# Reading an antibody interface with OsmC

The starting design is an antibody Fv resting against two largely helical stretches of the osmotically inducible protein OsmC from Actinomycetes. All structures are predicted, and every binding outcome is computed from them rather than measured.

Starting design: VH: QVQLVQSGAEVKKPGASVKVSCKASGYNFSKYEIHWVRQAPGQGLEWMGYIFPSSGSTKYNEKFKGKATMTSDTSASTAYMELSSLRSDDTAVYYCAREYQFSMSLDYWGQGTTVTVSS VL: DIVMTQSPSTLSASVGDRVTITCKASQSIDNDLAWYQQKPGKAPKLLISDTTNLQSGVPSRFSGSGSGTEFTLTISSLQPDDFATYFCQQGGGVPLTFGQGTKLEIK

Target: MHQGGDRFDINVRGHVIRTDQPTSDGGEDTGPTPTELFIASLAGCVAFYARRYLDRHGLPTEGLAVEADFQMGSRPARVARIEVRLTIPAGVPAERREPLLAVASHCTVHNSLMVTPEISVAFAGNG

The predicted pose of the binder on its target:
């Protein structure tokens, strides 16, 4: 689904997500890089589990936010560190901090990074 | 072994109060919610609310606000539920139960305390 | 409040049968559904949390499925110990609510 330059459209259950590169790297900056999308998926997963915990317990969810920063490594080029930070909604008692961090540590994307999936890359059938 | 042991059966007259205890053992009492669930004779299960023992923070089912008061004593690893202004339709078995791993499912239950309200 | 509706209210079955109990929620609860077994005079026992997670010590013949508003408890081959009342419970929000129960009887 190449769209010209460094742009690609990814179809996920009928939803289209664009990846690109920043202009400083020769792209058009029309979407996140693939690496940024990888980090964003973790942040989104953490947010989902945190919000669900709050809802389950009848606690406020407005103002919940998740930020993520990352650092690249080498040999091979990879994401070497990810730091995820939760902003807890006003009105959530401080005792909920420990459970919230625990649920973030058990989200599906986090688990998939800690116990790595089998990955294969192959050519599509093109006969 | 996680265990919740409740106080014994109570027979009360209308207008009285009762305080049911729930003593926990085998885990860190202050870190897990204790929920209270009632079961009227021949009926299903009805959630009354929870308490988080470390702070005493509570959440009540609106149906039981003013009827039930939940407290805890972390030094005794014991949760309490007091029912006030008892009526005959408060006759039920009252259970305490522990929250399972931050989900709202209940993995360990007390044996139940039967409260009978009759004139 | 989220209303949980179980069906059937009573189920008659024989040892070895495959039985299915259904639970419907009045609104989406994602996968926040628990199943409990209760025998006469006893407290409920948690069988399954989060729709599919079998609790420790619960036989593998018990399984759960579903999402959103419709959920199913399945016993693949009924055993004598399985005759009891079963409740579903939503945990997606307070107040927690239970289905009215399904009494599983031997016939």

Numbering is sequential along each chain. Binder residues carry VH or VL; all others belong to the target.

On one stretch, VH Glu33 and VH Lys31 form salt bridges with Arg96 and Glu98, respectively. On the other, VL Asp32 and VL Asp50 pair with Arg56, while VH Met104 lies against Arg56 and His57. VH Tyr50 and VH Phe102 reach both stretches. Each variant is built on and compared with the reference, the best design so far.

## VH K59H and VL D30Y

What happens when two charged side chains become rings?

The pair is predicted to boost binding and becomes the reference. VL Tyr30 lies against Phe48 and Arg52, where aspartate had no lasting contact. That may outweigh losing the VH Lys59 hydrogen bond to the Gly58 backbone and the VL Asp50 salt bridge.

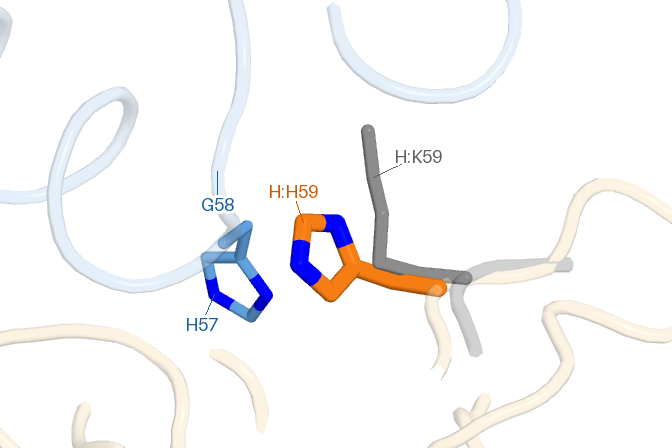
VH K59H near His57 and Gly58, with the old side chain gray, the new one orange and target residues blue. The close-ups each come from a single predicted structure, whose polar contacts are dashed; the text counts only contacts that most of the models share.

## VH M104L and VL V94N

How do leucine and asparagine fare beside Arg56 and His57?

The modelled interface deteriorates sharply. VH Met104 and VL Val94 both contact these residues in the reference, so their nonpolar shapes may matter. The variant cannot be placed reliably, leaving its contacts unknown.

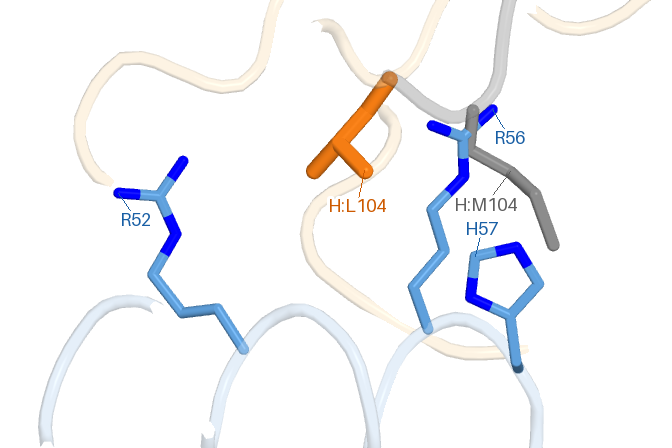
VH M104L with target Arg52, Arg56 and His57.

## VH Y50S, F52L and S57R

What follows from replacing two CDR-H2 aromatics and adding an arginine?

Predicted affinity decreases greatly, and no dependable binding arrangement emerges. In the reference, VH Tyr50 hydrogen-bonds to Arg96 and the His57 backbone, VH Phe52 rests on Glu95 and Arg96, and VH Ser57 has no stable partner. Losing the rings is a plausible cause.

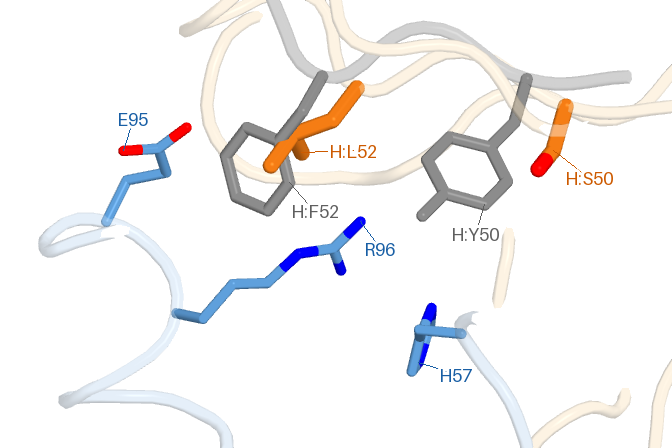
VH F52L and Y50S with target His57, Glu95 and Arg96.

## VH E33D and F102P

How does a shorter acid combine with a proline in CDR-H3?

The combination is computed to be unfavorable. VH Asp33 keeps the Arg96 salt bridge but drops a hydrogen bond to His57. Proline retains a backbone hydrogen bond to Arg56 but lacks the phenyl ring's contacts with Ala102, Val103 and His106.

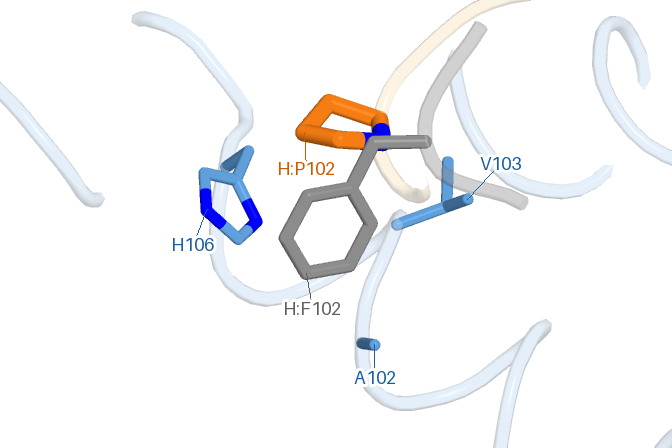
VH F102P with target Ala102, Val103 and His106.

## VL D32S

What does serine do in place of an acid between two arginines?

Predicted affinity is essentially unchanged, and the reference stays. Salt bridges to Arg52 and Arg56 give way to a hydrogen bond with Arg52. New contacts elsewhere, including VH Phe102 against Tyr53 and Pro99, may compensate.

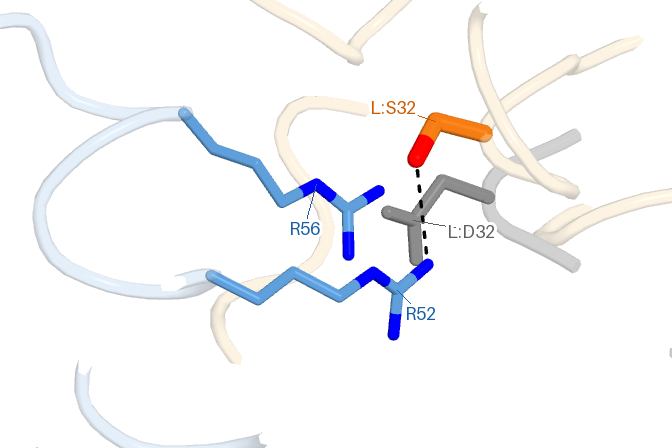
VL D32S with target Arg52 and Arg56.

## VL G91T

What comes of giving this CDR-L3 glycine a side chain?

The modelled interface holds about level, and the mutation is not kept. Threonine, like glycine, only grazes Arg56.

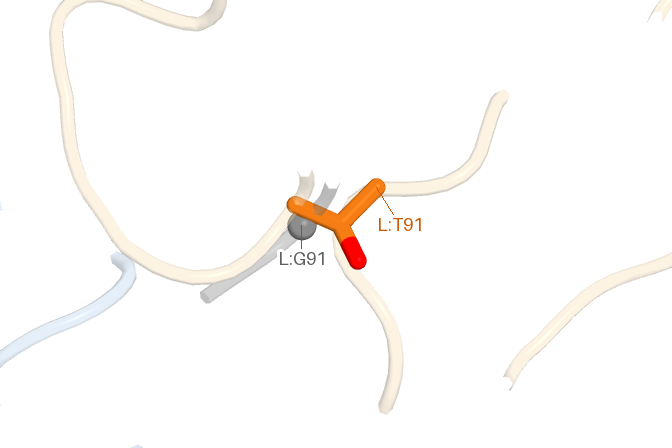
VL G91T, with no target residue near enough to draw.

## VL Y30D

What happens when this tyrosine returns to aspartate?

The reversion underperforms in silico. Tyrosine covers Phe48 and Arg52, whereas aspartate merely brushes Phe48. A broad ring probably suits their flat phenyl and guanidinium groups, and this isolated test supports tyrosine's role in the first variant.

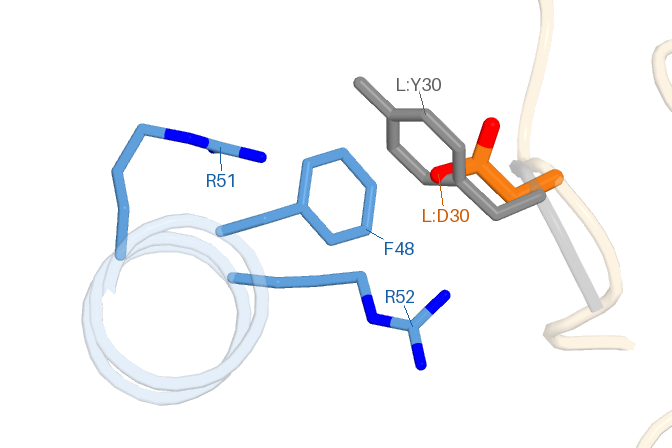
VL Y30D with target Phe48, Arg51 and Arg52.

## VH E33D

How does the shorter acid fare alone?

Predicted affinity increases, and this variant becomes the reference. The Arg96 salt bridge persists, the hydrogen bond to His57 goes, and VH Glu99 settles against His57. VH Tyr50 also loses its bond to Arg96, so the contacts do not clearly explain the gain. The result implicates proline in the earlier pairing.

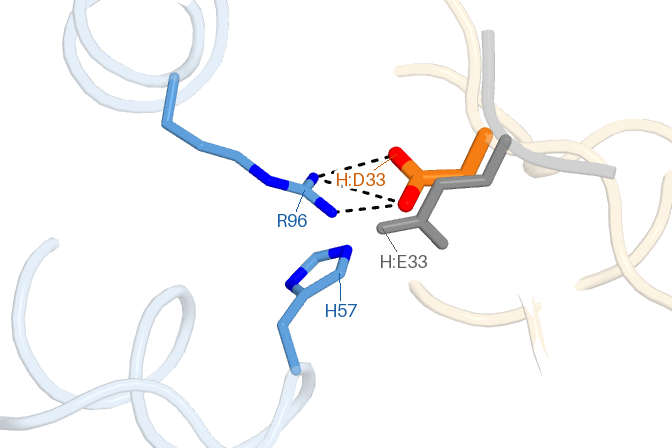
VH E33D with target His57 and Arg96.

## VH K31L, VH Y100A and VL G93K

What is the effect of leucine, alanine and lysine in three separate loops?

The modelled interface improves, and all three mutations enter the reference. VH Leu31 leans on Glu98 where lysine formed a salt bridge. VH position 100 still lacks a stable contact, and VL position 93 still skims Asp55 and Arg56. VH Tyr50 regains its Arg96 bond, but no single mutation can be credited.

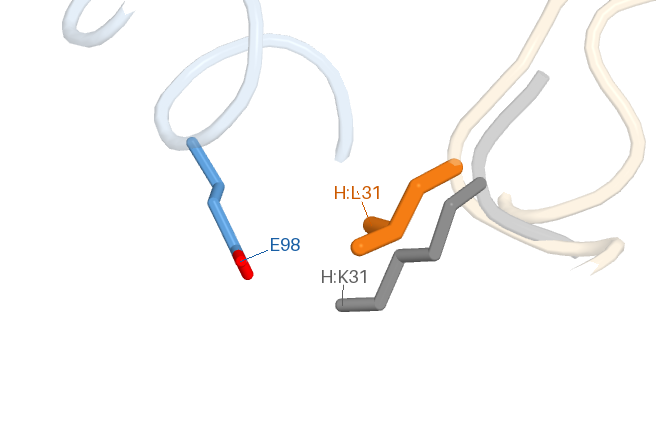
VH K31L with target Glu98.

## VH S55N, VH M104L and VL N31K

What results from altering contacts on both stretches at once?

These mutations are predicted to diminish binding. VH Asn55 adds a hydrogen bond to Glu95, but VH Leu104 loses methionine's contact with His57. VL Lys31 gives up asparagine's hydrogen bond to Arg52, perhaps because like charges repel.

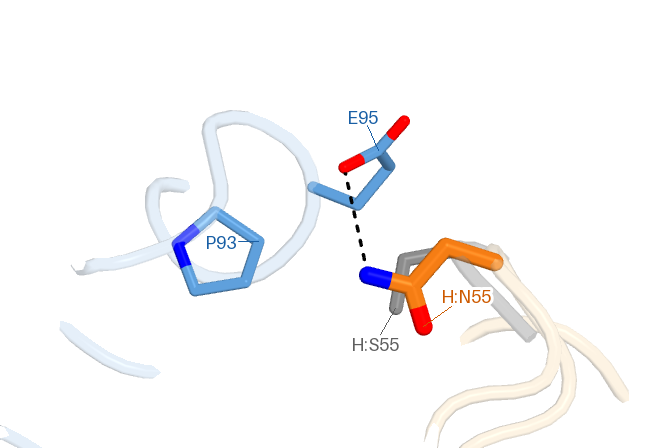
VH S55N with target Pro93 and Glu95.

## VH S55N and F102P

How does the same asparagine perform alongside proline?

The pair is computed to be strongly unfavorable. VH Asn55 only brushes Pro93 and Glu95, and VH Pro102 trades Ala102 and His106 for Val103 and a backbone bond to Arg56. VH Tyr50 loses its hydrogen bonds to His57 and Arg96, suggesting a wider disturbance.

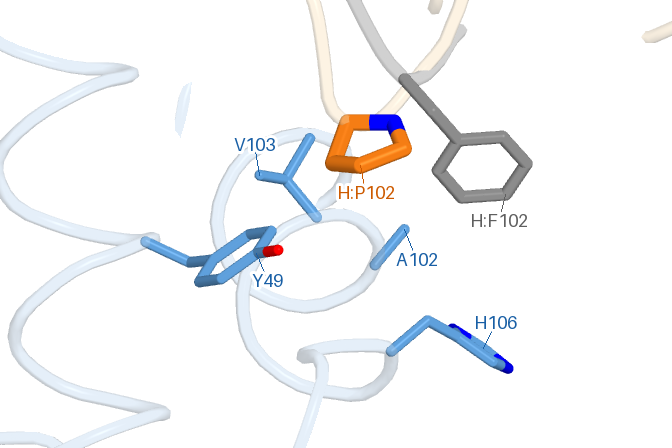
VH F102P with target Tyr49, Ala102, Val103 and His106.

## VH D33Q and VL G92D

What if an acid leaves CDR-H1 and another appears in CDR-L3?

Predicted affinity decreases steeply. Neutral VH Gln33 hydrogen-bonds to His57 instead of pairing with Arg96, while VL Asp92, like glycine, hardly reaches Asp55 and Arg56. The missing salt bridge is a likely cause, though VL Tyr30 also parts from Arg52.

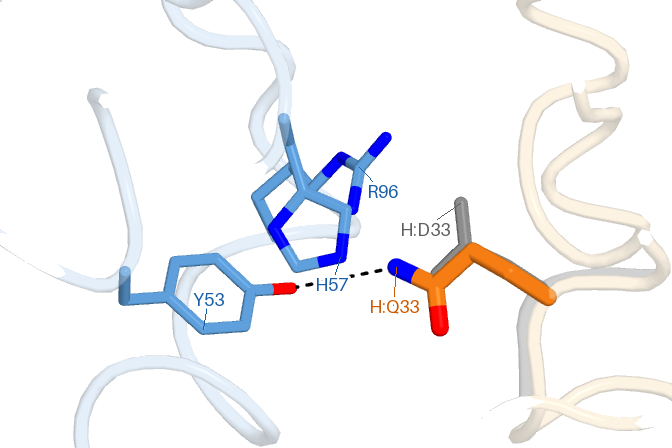
VH D33Q with target Tyr53, His57 and Arg96.

## VH I34M, F102P and M104L

How do two CDR-H3 mutations combine with one in CDR-H1?

This variant underperforms by a wide margin in silico. VH position 34 makes no lasting contact either way. VH Pro102 keeps His106 but loses Ala102, and VH Leu104 shifts from His57 toward Tyr53. Arg56 switches its salt bridge from VL Asp32 to VH Glu99, hinting at a costly rearrangement.

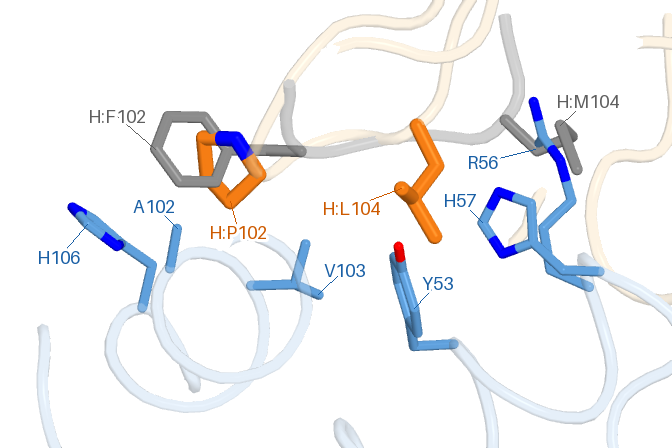
VH M104L and F102P with target Tyr53, Arg56, His57, Ala102, Val103 and His106.

## VH S55N, Q101L and M104L

What do an asparagine and two leucines do together?

The modelled interface deteriorates markedly. VH Asn55 gains a hydrogen bond to Glu95, and VH Leu101 rests on Pro99 and Ala102 where glutamine made only glancing contact. These gains apparently cannot offset VH Leu104 losing His57 and VH Phe52 losing Pro99.

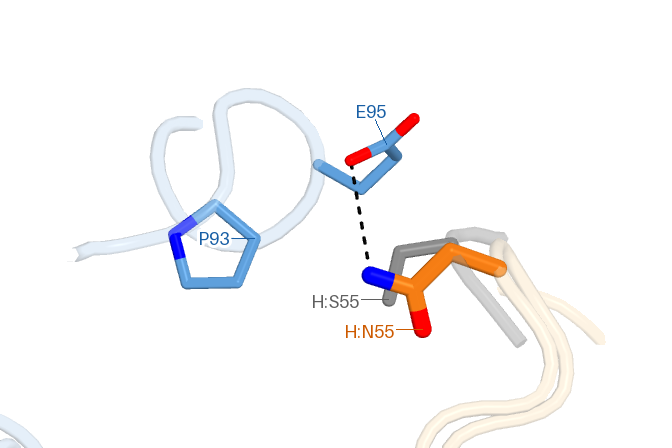
VH S55N with target Pro93 and Glu95.

## VH H59K, VH M104F and VL Y30K

How does the interface respond to two lysines and a phenylalanine?

The set is predicted to diminish binding. VH Phe104 preserves methionine's contacts with Arg56 and His57, but neither lysine finds a stable partner. Losing VL Tyr30's cover of Phe48 and Arg52 probably contributes, as may the lost VH Tyr50 hydrogen bonds.

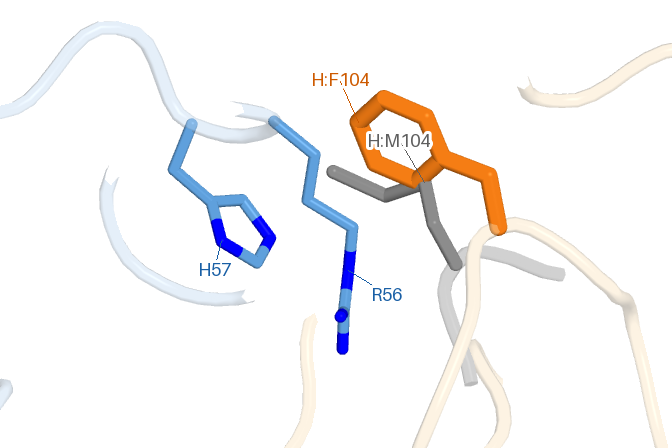
VH M104F with target Arg56 and His57.

## VL G91T and V94T

What follows from placing two threonines in CDR-L3?

A large decrease in predicted affinity follows. VL Thr91 still only grazes Arg56, while VL Thr94 loses valine's backbone hydrogen bond with Arg56 and its contact with His57. Since VL G91T was neutral in an earlier reference, suspicion falls on swapping a valine methyl for a polar hydroxyl.

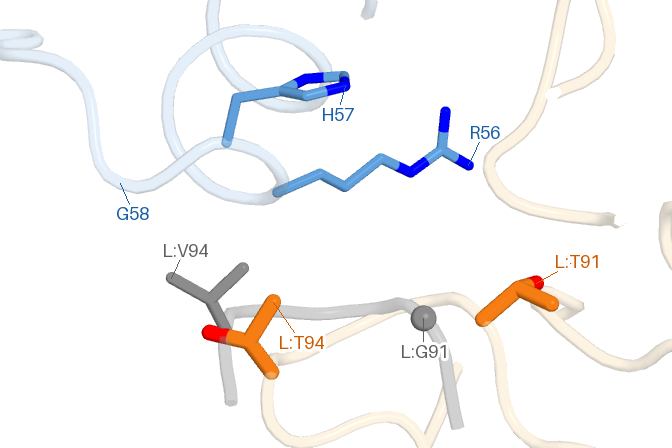
VL V94T and G91T with target Arg56, His57 and Gly58.

## VH F102P

What does proline do by itself?

It is computed to be highly unfavorable. Proline keeps His106 and gains Val103 and a backbone bond to Arg56, but loses Ala102, while VH Tyr50 releases Arg96. Its small, rigid ring may cover the helix less well or reshape the loop.

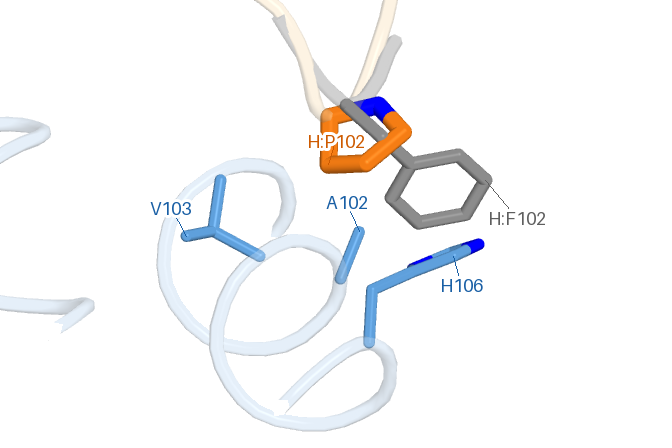
VH F102P with target Ala102, Val103 and His106.

## What the target wants from a binder

The best design carries VH K31L, E33D, K59H and Y100A with VL D30Y and G93K. It far outperforms the start in silico, and its interface is predicted with moderate confidence.

Final design: VH: QVQLVQSGAEVKKPGASVKVSCKASGYNFSLYDIHWVRQAPGQGLEWMGYIFPSSGSTHYNEKFKGKATMTSDTSASTAYMELSSLRSDDTAVYYCAREAQFSMSLDYWGQGTTVTVSS VL: DIVMTQSPSTLSASVGDRVTITCKASQSIYNDLAWYQQKPGKAPKLLISDTTNLQSGVPSRFSGSGSGTEFTLTISSLQPDDFATYFCQQGGKVPLTFGQGTKLEIK

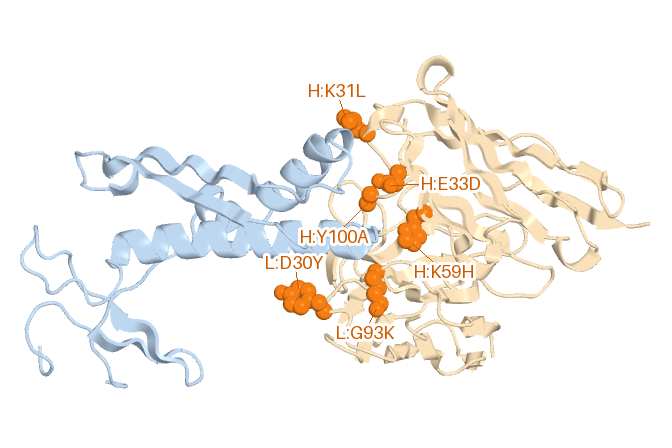
The final complex, with the target pale blue, the binder pale orange and side chains that differ from the start as orange spheres.

The predictions favor aromatics across the site: VL Tyr30 on Phe48 and Arg52, and VH Phe102 on Ala102 and His106, each supported by a single mutation. Grouped mutations also point to VH Tyr50 linking His57 and Arg96, and VH Phe52 against Glu95, Arg96 and Pro99.

Opposite Arg96, they favor an acid at VH position 33, with aspartate ahead of glutamate. Beside Arg56 and His57, they favor flexible, nonpolar VH Met104 and compact VL Val94, although neither is mutated alone. Some salt bridges appear dispensable, including those at VH position 31 and VL position 32.

The predictions argue against proline at VH position 102 and charged residues at VL position 30. More tentatively, they disfavor leucine at VH position 104, polar residues at VL position 94 and neutralizing VH Asp33.